# Reading the interface between a minibinder and RuvC

The target is the bacterial crossover junction endodeoxyribonuclease RuvC: MSRPSIRTWRCQPEGGAVSVEPRIVLGIDPGLATTGYGVLSASGGRISLLDAGVIRSRRSLPLPARLAELHDGLLSVIEAFHPSVMGLEEIYSHYAHPVTAISMAHARGVFCFAAQKAGLRMISLPATTIKKLVTGNGRASKQQVAGMVARLLGIAHAEGPFDVTDALAAAIAAVESERQ

The starting design is a 64-residue minibinder: QPPPDGEYLLVKFEPDPDLTEEETKEELRRKYPGWEPLSMRLLRDPETGRYYPERPIEVLLRRR

Predicted complex (target, then binder):
């Protein structure tokens, strides 16, 4: 009589070794008043732009209501694209404008909570790492990052600064960070 | 030959708050001939359908 029956199944390899479905990656640039988002599809070393836009909250509302509006906006994006990964910039300990940093941290916390509840894997990257992954230069200017984002994603023209560019950069960097 | 880098266009746009999403896309199609606006997942009042006053919006368009 053999020992306890041998299982006929085995652990399946997780992810990476088998290329099956395109990976949908959501990038977020948190802000209490305005949050940028970008959605990419990554497959076979290629990145395709699916959507980009802003999520806003009403400045006239108290903080909890504003956070609810941001949460619902993010959920709408998650429900439309079903991303598996959310990329965002790491929070800094020192900002020139502490009130702005606190407001951003409130929004960021809500998005981390929503992503966790939706089963997204979180990739949090330093700003210098995002810049390096997007441009090859960890000290690139915002203009240089925006220019490279436009080139990589085929964005023909942008009139002035856009809130979505940093979100798209975070998404690109999240994709590139997993290619290792 | 079309430029290889010109598949998308990113613009700022002031929507009419009284228009539906589809009517707003039609305005964008008229303003940017040859371009198709992508989804308009923007914060709107669920009761009235009007855009909240924090404008302009940022819109991604794809070349048709």
């Amino acid at each position: 009589m053999s020992r306890p029956s041998i299982r006929t199944w085995r652990c399946q390899p997780e992810g990476g070794a088998v290329s099956v479905e395109p990976r949908i990656v959501l990038g977020i640039d948190p802000g209490l008043a305005t949050t940028g988002y970008g959605v990419l599809s990554a497959s076979g070393g290629r990145i395709s732009l699916l959507d980009a836009g802003v999520i806003r909250s009403r400045r006239s509302l108290p903080l909890p209501a504003r956070l609810a509006e941001l949460h619902d906006g993010l959920l709408s994006v998650i429900e439309a694209f079903h991303p598996s990964v959310m990329g965002l910039e790491e929070i800094y300990s020192h900002y020139a404008h502490p009130v702005t940093a606190i407001s951003m941290a409130h929004a960021r916390g809500v998005f981390c909570f929503a992503a966790q509840k939706a089963g997204l894997r979180m990739i949090s990257l330093p700003a210098t790492t995002i810049k390096k992954l997007v441009t090859g230069n960890g000290r690139a200017s915002k203009q240089q990052v925006a220019g490279m984002v436009a080139r990589l994603l085929g964005i023909a023209h942008a009139e002035g600064p856009f809130d979505v560019t940093d979100a798209l950069a975070a998404a690109i960097a999240a994709v590139e960070s997993e290619r290792q | 030959q079309p430029p290889p880098d010109g598949e998308y266009l990113l613009v700022k746009f002031e929507p009419d708050p009284d228009l539906t999403e589809e009517e707003t896309k039609e305005e964008l199609r008229r303003k940017y001939p040859g371009w198709e606006p992508l989804s308009m997942r923007l914060l709107r009042d669920p009761e009235t359908g009007r855009y909240y006053p924090e404008r302009p919006i940022e819109v991604l368009l794809r070349r048709r």

The binder's first strand lies along target residues G154 to V164, and its third strand crosses target L49, D51, A52 and V54. Binder loops reach toward target R56 and R58 and the helix carrying E69 and V77.

All structures here are models, and the effects on binding are estimated from them without experimental testing. Each mutant is built on the best design so far, called the working design, and compared with it. Swaps always name binder residues.

## The loops facing the target's arginines

R55M reduces predicted binding. Binder R55 only grazes target R56, whereas methionine rests against it. Binder D45 gains a salt bridge to target R58, and binder L43 loses touch with target S57. These contacts do not readily explain the decline.

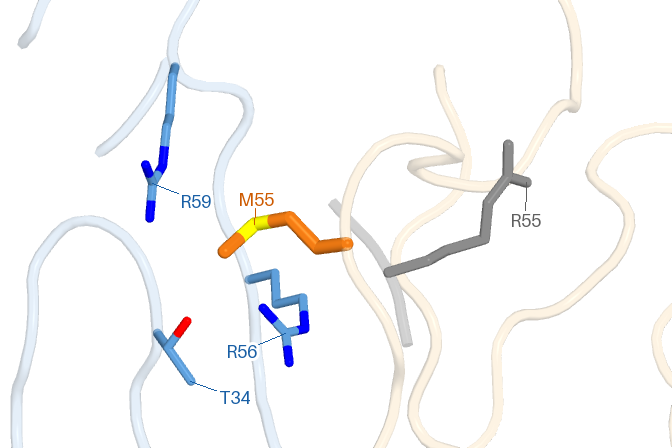
R55M near target T34, R56 and R59, with the old side chain in gray, the new one in orange and target residues in blue. Only one of the repeated predictions is pictured each time, with dashes for its possible hydrogen bonds; a bond that most other predictions lack is treated as absent in the text.

With L43F/Y52F, predicted binding is unchanged. Binder F43 keeps the leucine's contact with target E69 but trades R56 and S57 for R58. Binder F52 lies against target R58 as the tyrosine does, suggesting that the hydroxyl contributes little here.

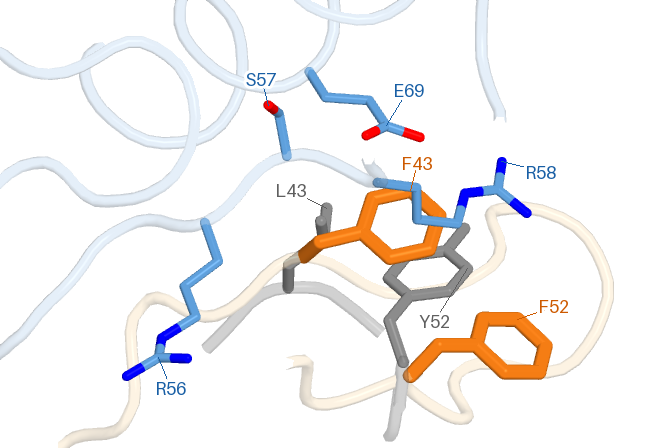
L43F/Y52F with target R56, S57, R58 and E69.

R55E improves predicted binding. In place of an arginine that brushes a like charge, the binder has a glutamate forming salt bridges with target R56 and R59. Methionine also removes the positive charge without helping, so the gain probably comes from supplying a negative one. This mutant becomes the working design.

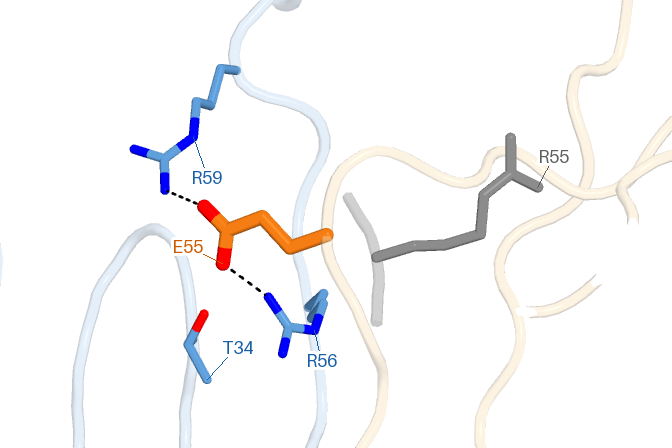
R55E beside target T34, R56 and R59.

## The strands and their flanking loops

Y32R/D45W/L60H sharply reduces predicted binding, and the model cannot place the binder reliably. In the working design, binder Y32 and D45 have no consistent target partner, while L60 sits against target L49 and D51. A polar histidine may suit that spot poorly, but any of the three swaps could be responsible.

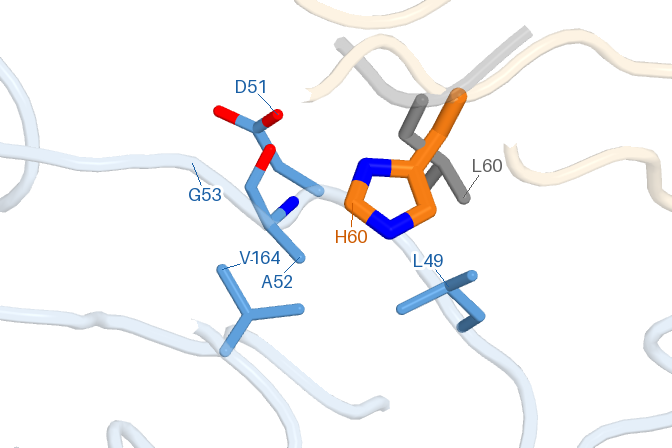
L60H with target L49, D51, A52, G53 and V164.

D5E/K12W/E54D leaves predicted binding essentially level. Binder positions 5 and 54 lose their faint contacts. Binder K12 hydrogen-bonds to the backbone of target P161 and leans on F162; tryptophan instead covers target E159, G160 and P161 and bonds to E159 through its own backbone. Binder L10 gains a backbone hydrogen bond to target E159, but binder L10 and E58 both leave target F162. Gains and losses may cancel.

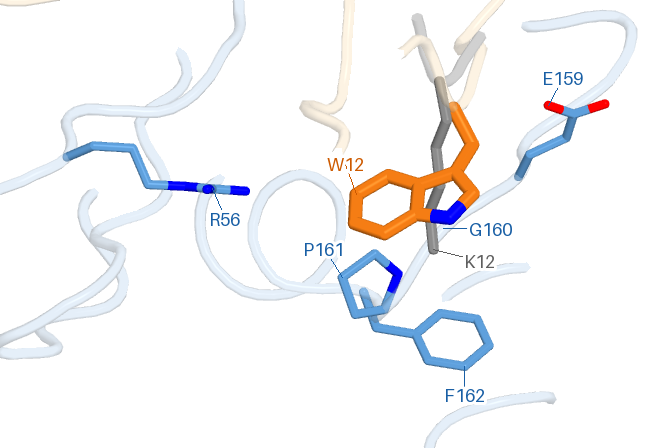
K12W with target R56, E159, G160, P161 and F162.

Predicted binding falls steeply with L9Y/E54W, which has no dependable modeled pose. Beforehand, binder L9 rests on target H157, and binder E54 skims target S57, R58 and R59. Either large ring might be hard to accommodate, and removing an acid near two arginines may add to the cost.

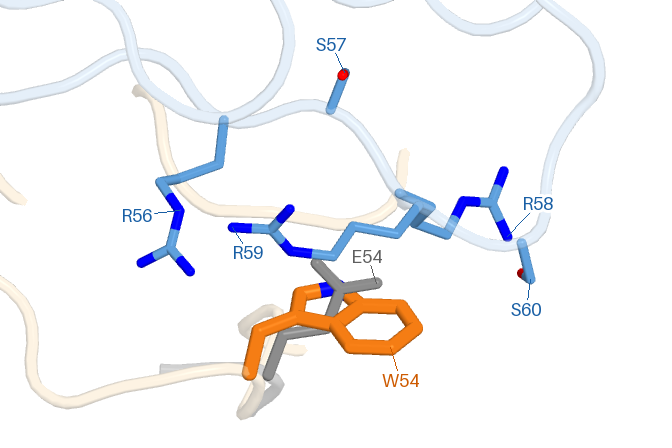
E54W near target R56, S57, R58, R59 and S60.

L9W/V11A/E55S also brings a large reduction in predicted binding. Binder W9 fails to keep the leucine's contact with target H157, and A11, like the valine, hardly reaches target F162. Binder S55 gives up both salt bridges to target R56 and R59, while binder R41 loses hydrogen bonds to target Y37 and S76. The lost charge pairing is a plausible contributor, though this is also another setback involving an aromatic residue at position 9.

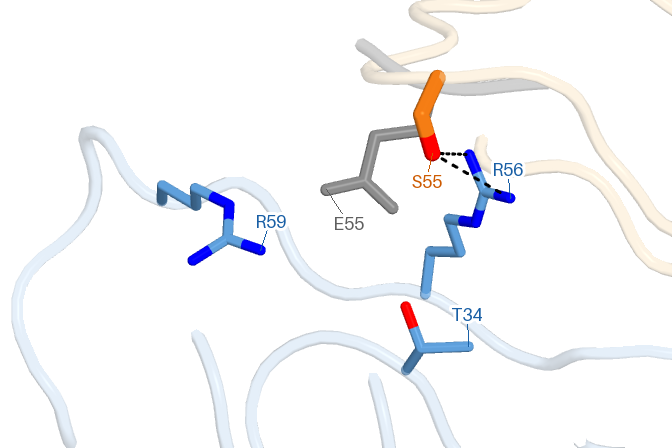
E55S beside target T34, R56 and R59.

G6K/V11F/R41Q reduces predicted binding. Binder K6 makes fuller contact with target G154 and A156 than glycine does, and F11 remains marginal to target F162. The clearest loss is at binder position 41. Arginine there forms a salt bridge with target D51, hydrogen-bonds to Y37 and S76, and lies against Y37 and V77. The shorter, neutral glutamine only skims this surface, which may account for the result.

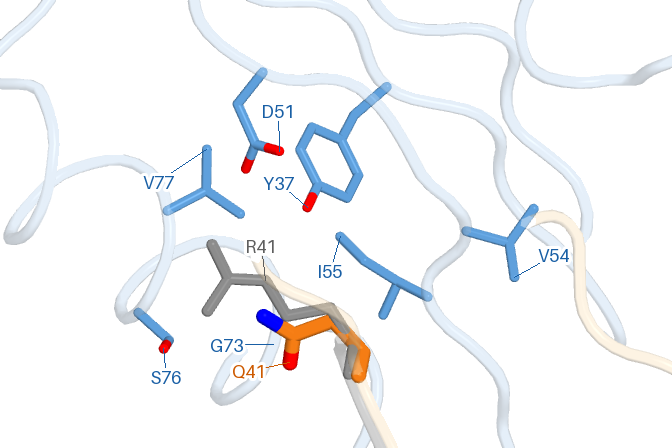
R41Q among target Y37, D51, V54, I55, G73, S76 and V77.

## The target segment from G154 to V164

For E55W/E58H, predicted binding is reduced. Binder W55 spreads over target R56, S57 and R58 but cannot form the glutamate's salt bridges. Binder E58 hydrogen-bonds to the backbone of target D163 and V164, despite sitting near the negative charge of D163. Histidine removes that clash of charges and bonds to the backbone of target E159 instead. Binder L10 and K12 also shift from target F162 toward E159. Any benefit there is probably outweighed by the loss at position 55.

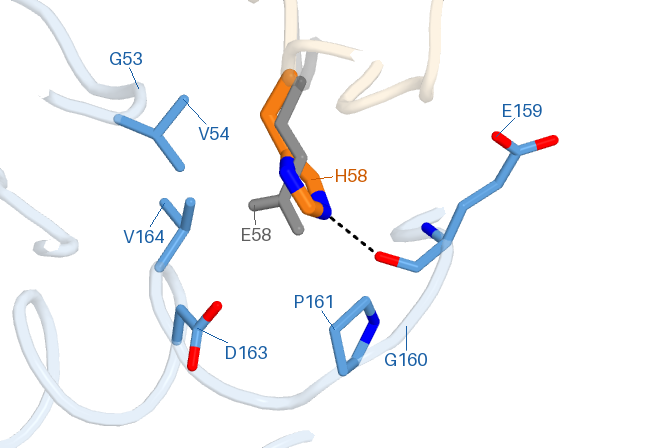
E58H with target G53, V54, E159, G160, P161, D163 and V164.

E7G makes no appreciable difference to predicted binding. Binder position 7 meets target G154 through a hydrogen bond between the two backbones, and glycine preserves it. The side chain therefore appears dispensable.

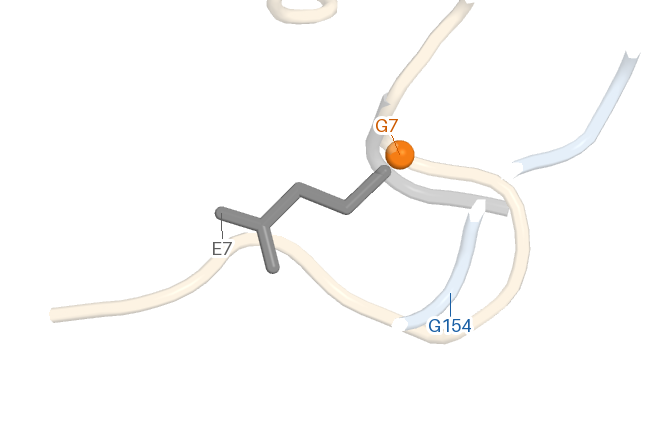
E7G next to target G154.

Predicted binding improves with K12F/E58Q. Binder F12 leaves the lysine's partner F162 to cover target E159, G160 and P161, with a backbone hydrogen bond to E159. Binder Q58 sheds the negative charge near target D163 and hydrogen-bonds to the backbone of target E159 and P161. That suits an amide, which can donate hydrogen bonds where a carboxylate cannot. Binder L10 moves from target F162 to A158 and pairs its backbone with E159, and binder I57 meets target R56.

The same L10 shift occurs in the K12W and E58H mutants without a net gain, so it does not guarantee one. Neither swap is tested alone, and both enter the working design.

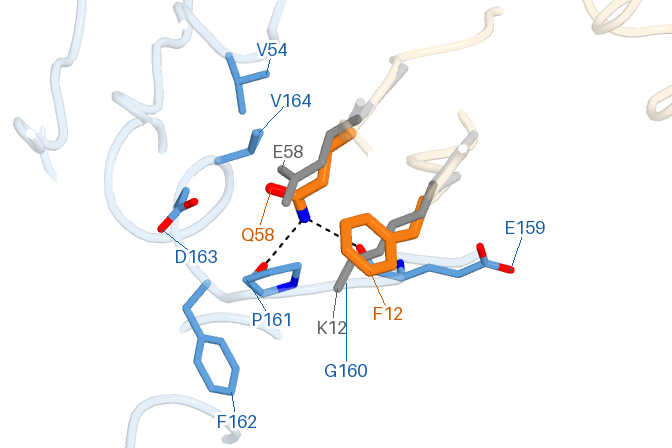
K12F/E58Q with target V54, E159, G160, P161, F162, D163 and V164.

## The N-terminal region and the loop from residue 39 to 45

P3E/M40R reduces predicted binding. Binder E3 loses the proline's contact with target A156. Binder R40, unlike the methionine, engages the target, reaching A80 and F81 and bonding to D51 through its backbone. Binder S39 switches its hydrogen bond from target D51 to the backbone of A52, and binder R41 loses its salt bridge to target D51 and hydrogen bond to Y37. The new contacts may not repay this disturbance of the loop.

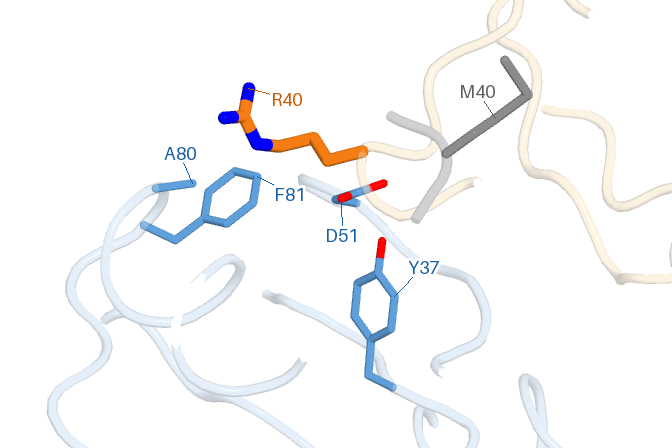
M40R with target Y37, D51, A80 and F81.

P3E/Y32Q/L43N improves predicted binding. Binder E3 keeps only a faint contact with target A156, and Q32 loses the tyrosine's slight touch on target E159. Where binder L43 lies against target S57, R58 and E69, asparagine hydrogen-bonds to the backbone of target V54 and R56. Nearby, binder L42, D45 and Y52 gain contacts with target Y37, R58 and R56, respectively, although binder S39 loses its bond to target D51 and binder R41 leaves target Y37.

A small amide suits exposed backbone, making L43N the likeliest contributor, but it is not isolated. All three swaps are carried forward.

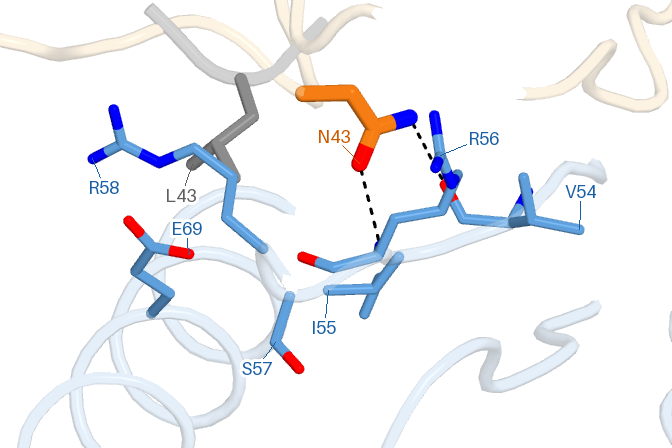
L43N with target V54, I55, R56, S57, R58 and E69.

With P2R, predicted binding stays about the same. Binder P2 scarcely touches target H157, and arginine finds no steady partner. Binder E54 loses salt bridges to target R56 and R59 without an evident penalty, so not every modeled charge pair appears to matter equally.

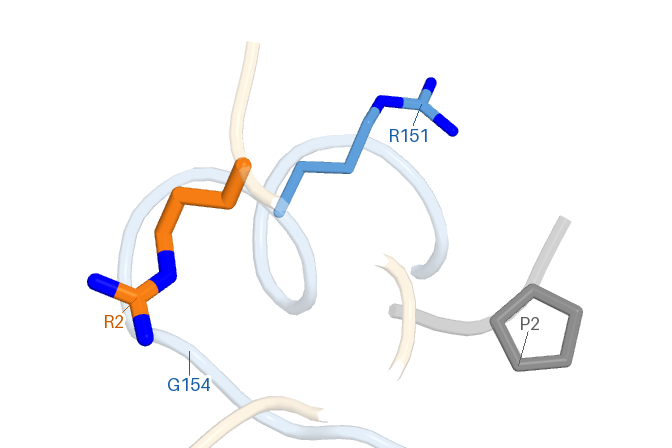
P2R near target R151 and G154, with the old binder laid onto the new pose.

G6S/L10F greatly reduces predicted binding and yields no trustworthy pose. In the working design, binder G6 lightly touches target G154 and A156. Binder L10 pairs its backbone with target H157 and E159 and fits its side chain against A158 and V164. Phenylalanine may be too bulky for that fit, or serine may restrict a turn that favors glycine; this mutant cannot separate the two.

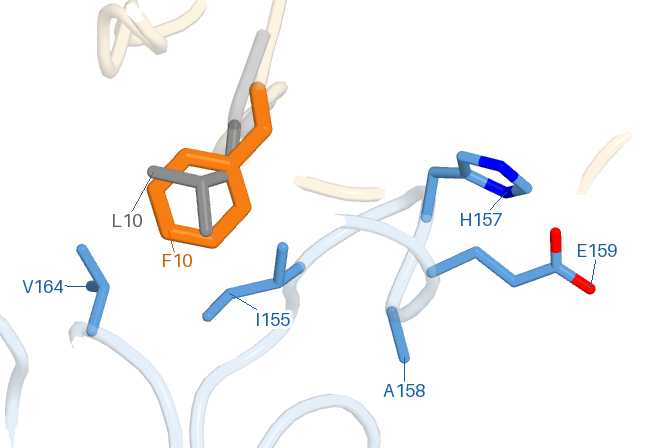
L10F with target I155, H157, A158, E159 and V164.

## What the target asks of a binder

The best design overall carries P3E/K12F/Y32Q/L43N/R55E/E58Q. Its predicted binding is greatly improved over the start, and its interface is modeled with confidence.

Its sequence is: QPEPDGEYLLVFFEPDPDLTEEETKEELRRKQPGWEPLSMRLNRDPETGRYYPEEPIQVLLRRR

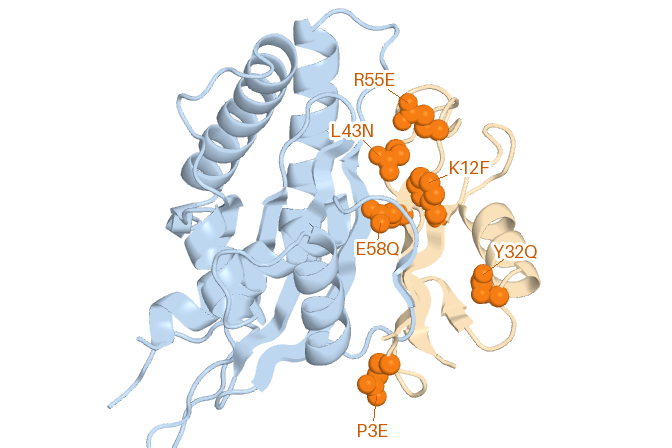
The whole final complex, with the target in pale blue, the binder in pale orange and the side chains that differ from the start as orange spheres.

The predictions favor a binder whose residues 7, 8, 10 and 12 make backbone hydrogen bonds along target G154 to E159. Position 7 needs no particular side chain. The best design keeps Y8 against target L49 and I155, has leucines at 9 and 10, and lays F12 over target E159 to P161. On the third strand, it keeps L60 against target L49, D51 and A52.

Where the target exposes backbone, the predictions favor neutral amides: binder Q58 beside target E159, P161 and V164, and binder N43 beside target V54 and R56. Both preferences come from combined swaps. The firmest lesson, supported by a single swap, is an acid at binder position 55 facing target R56 and R59. Binder D45 and Y52 further engage this arginine-rich patch, including target R58.

The predictions argue against replacing binder E55 with a neutral residue. More tentatively, since these swaps all come with others, they discourage aromatic rings at binder positions 9, 10 and 54, histidine at 60, arginine at 40 and glutamine at 41.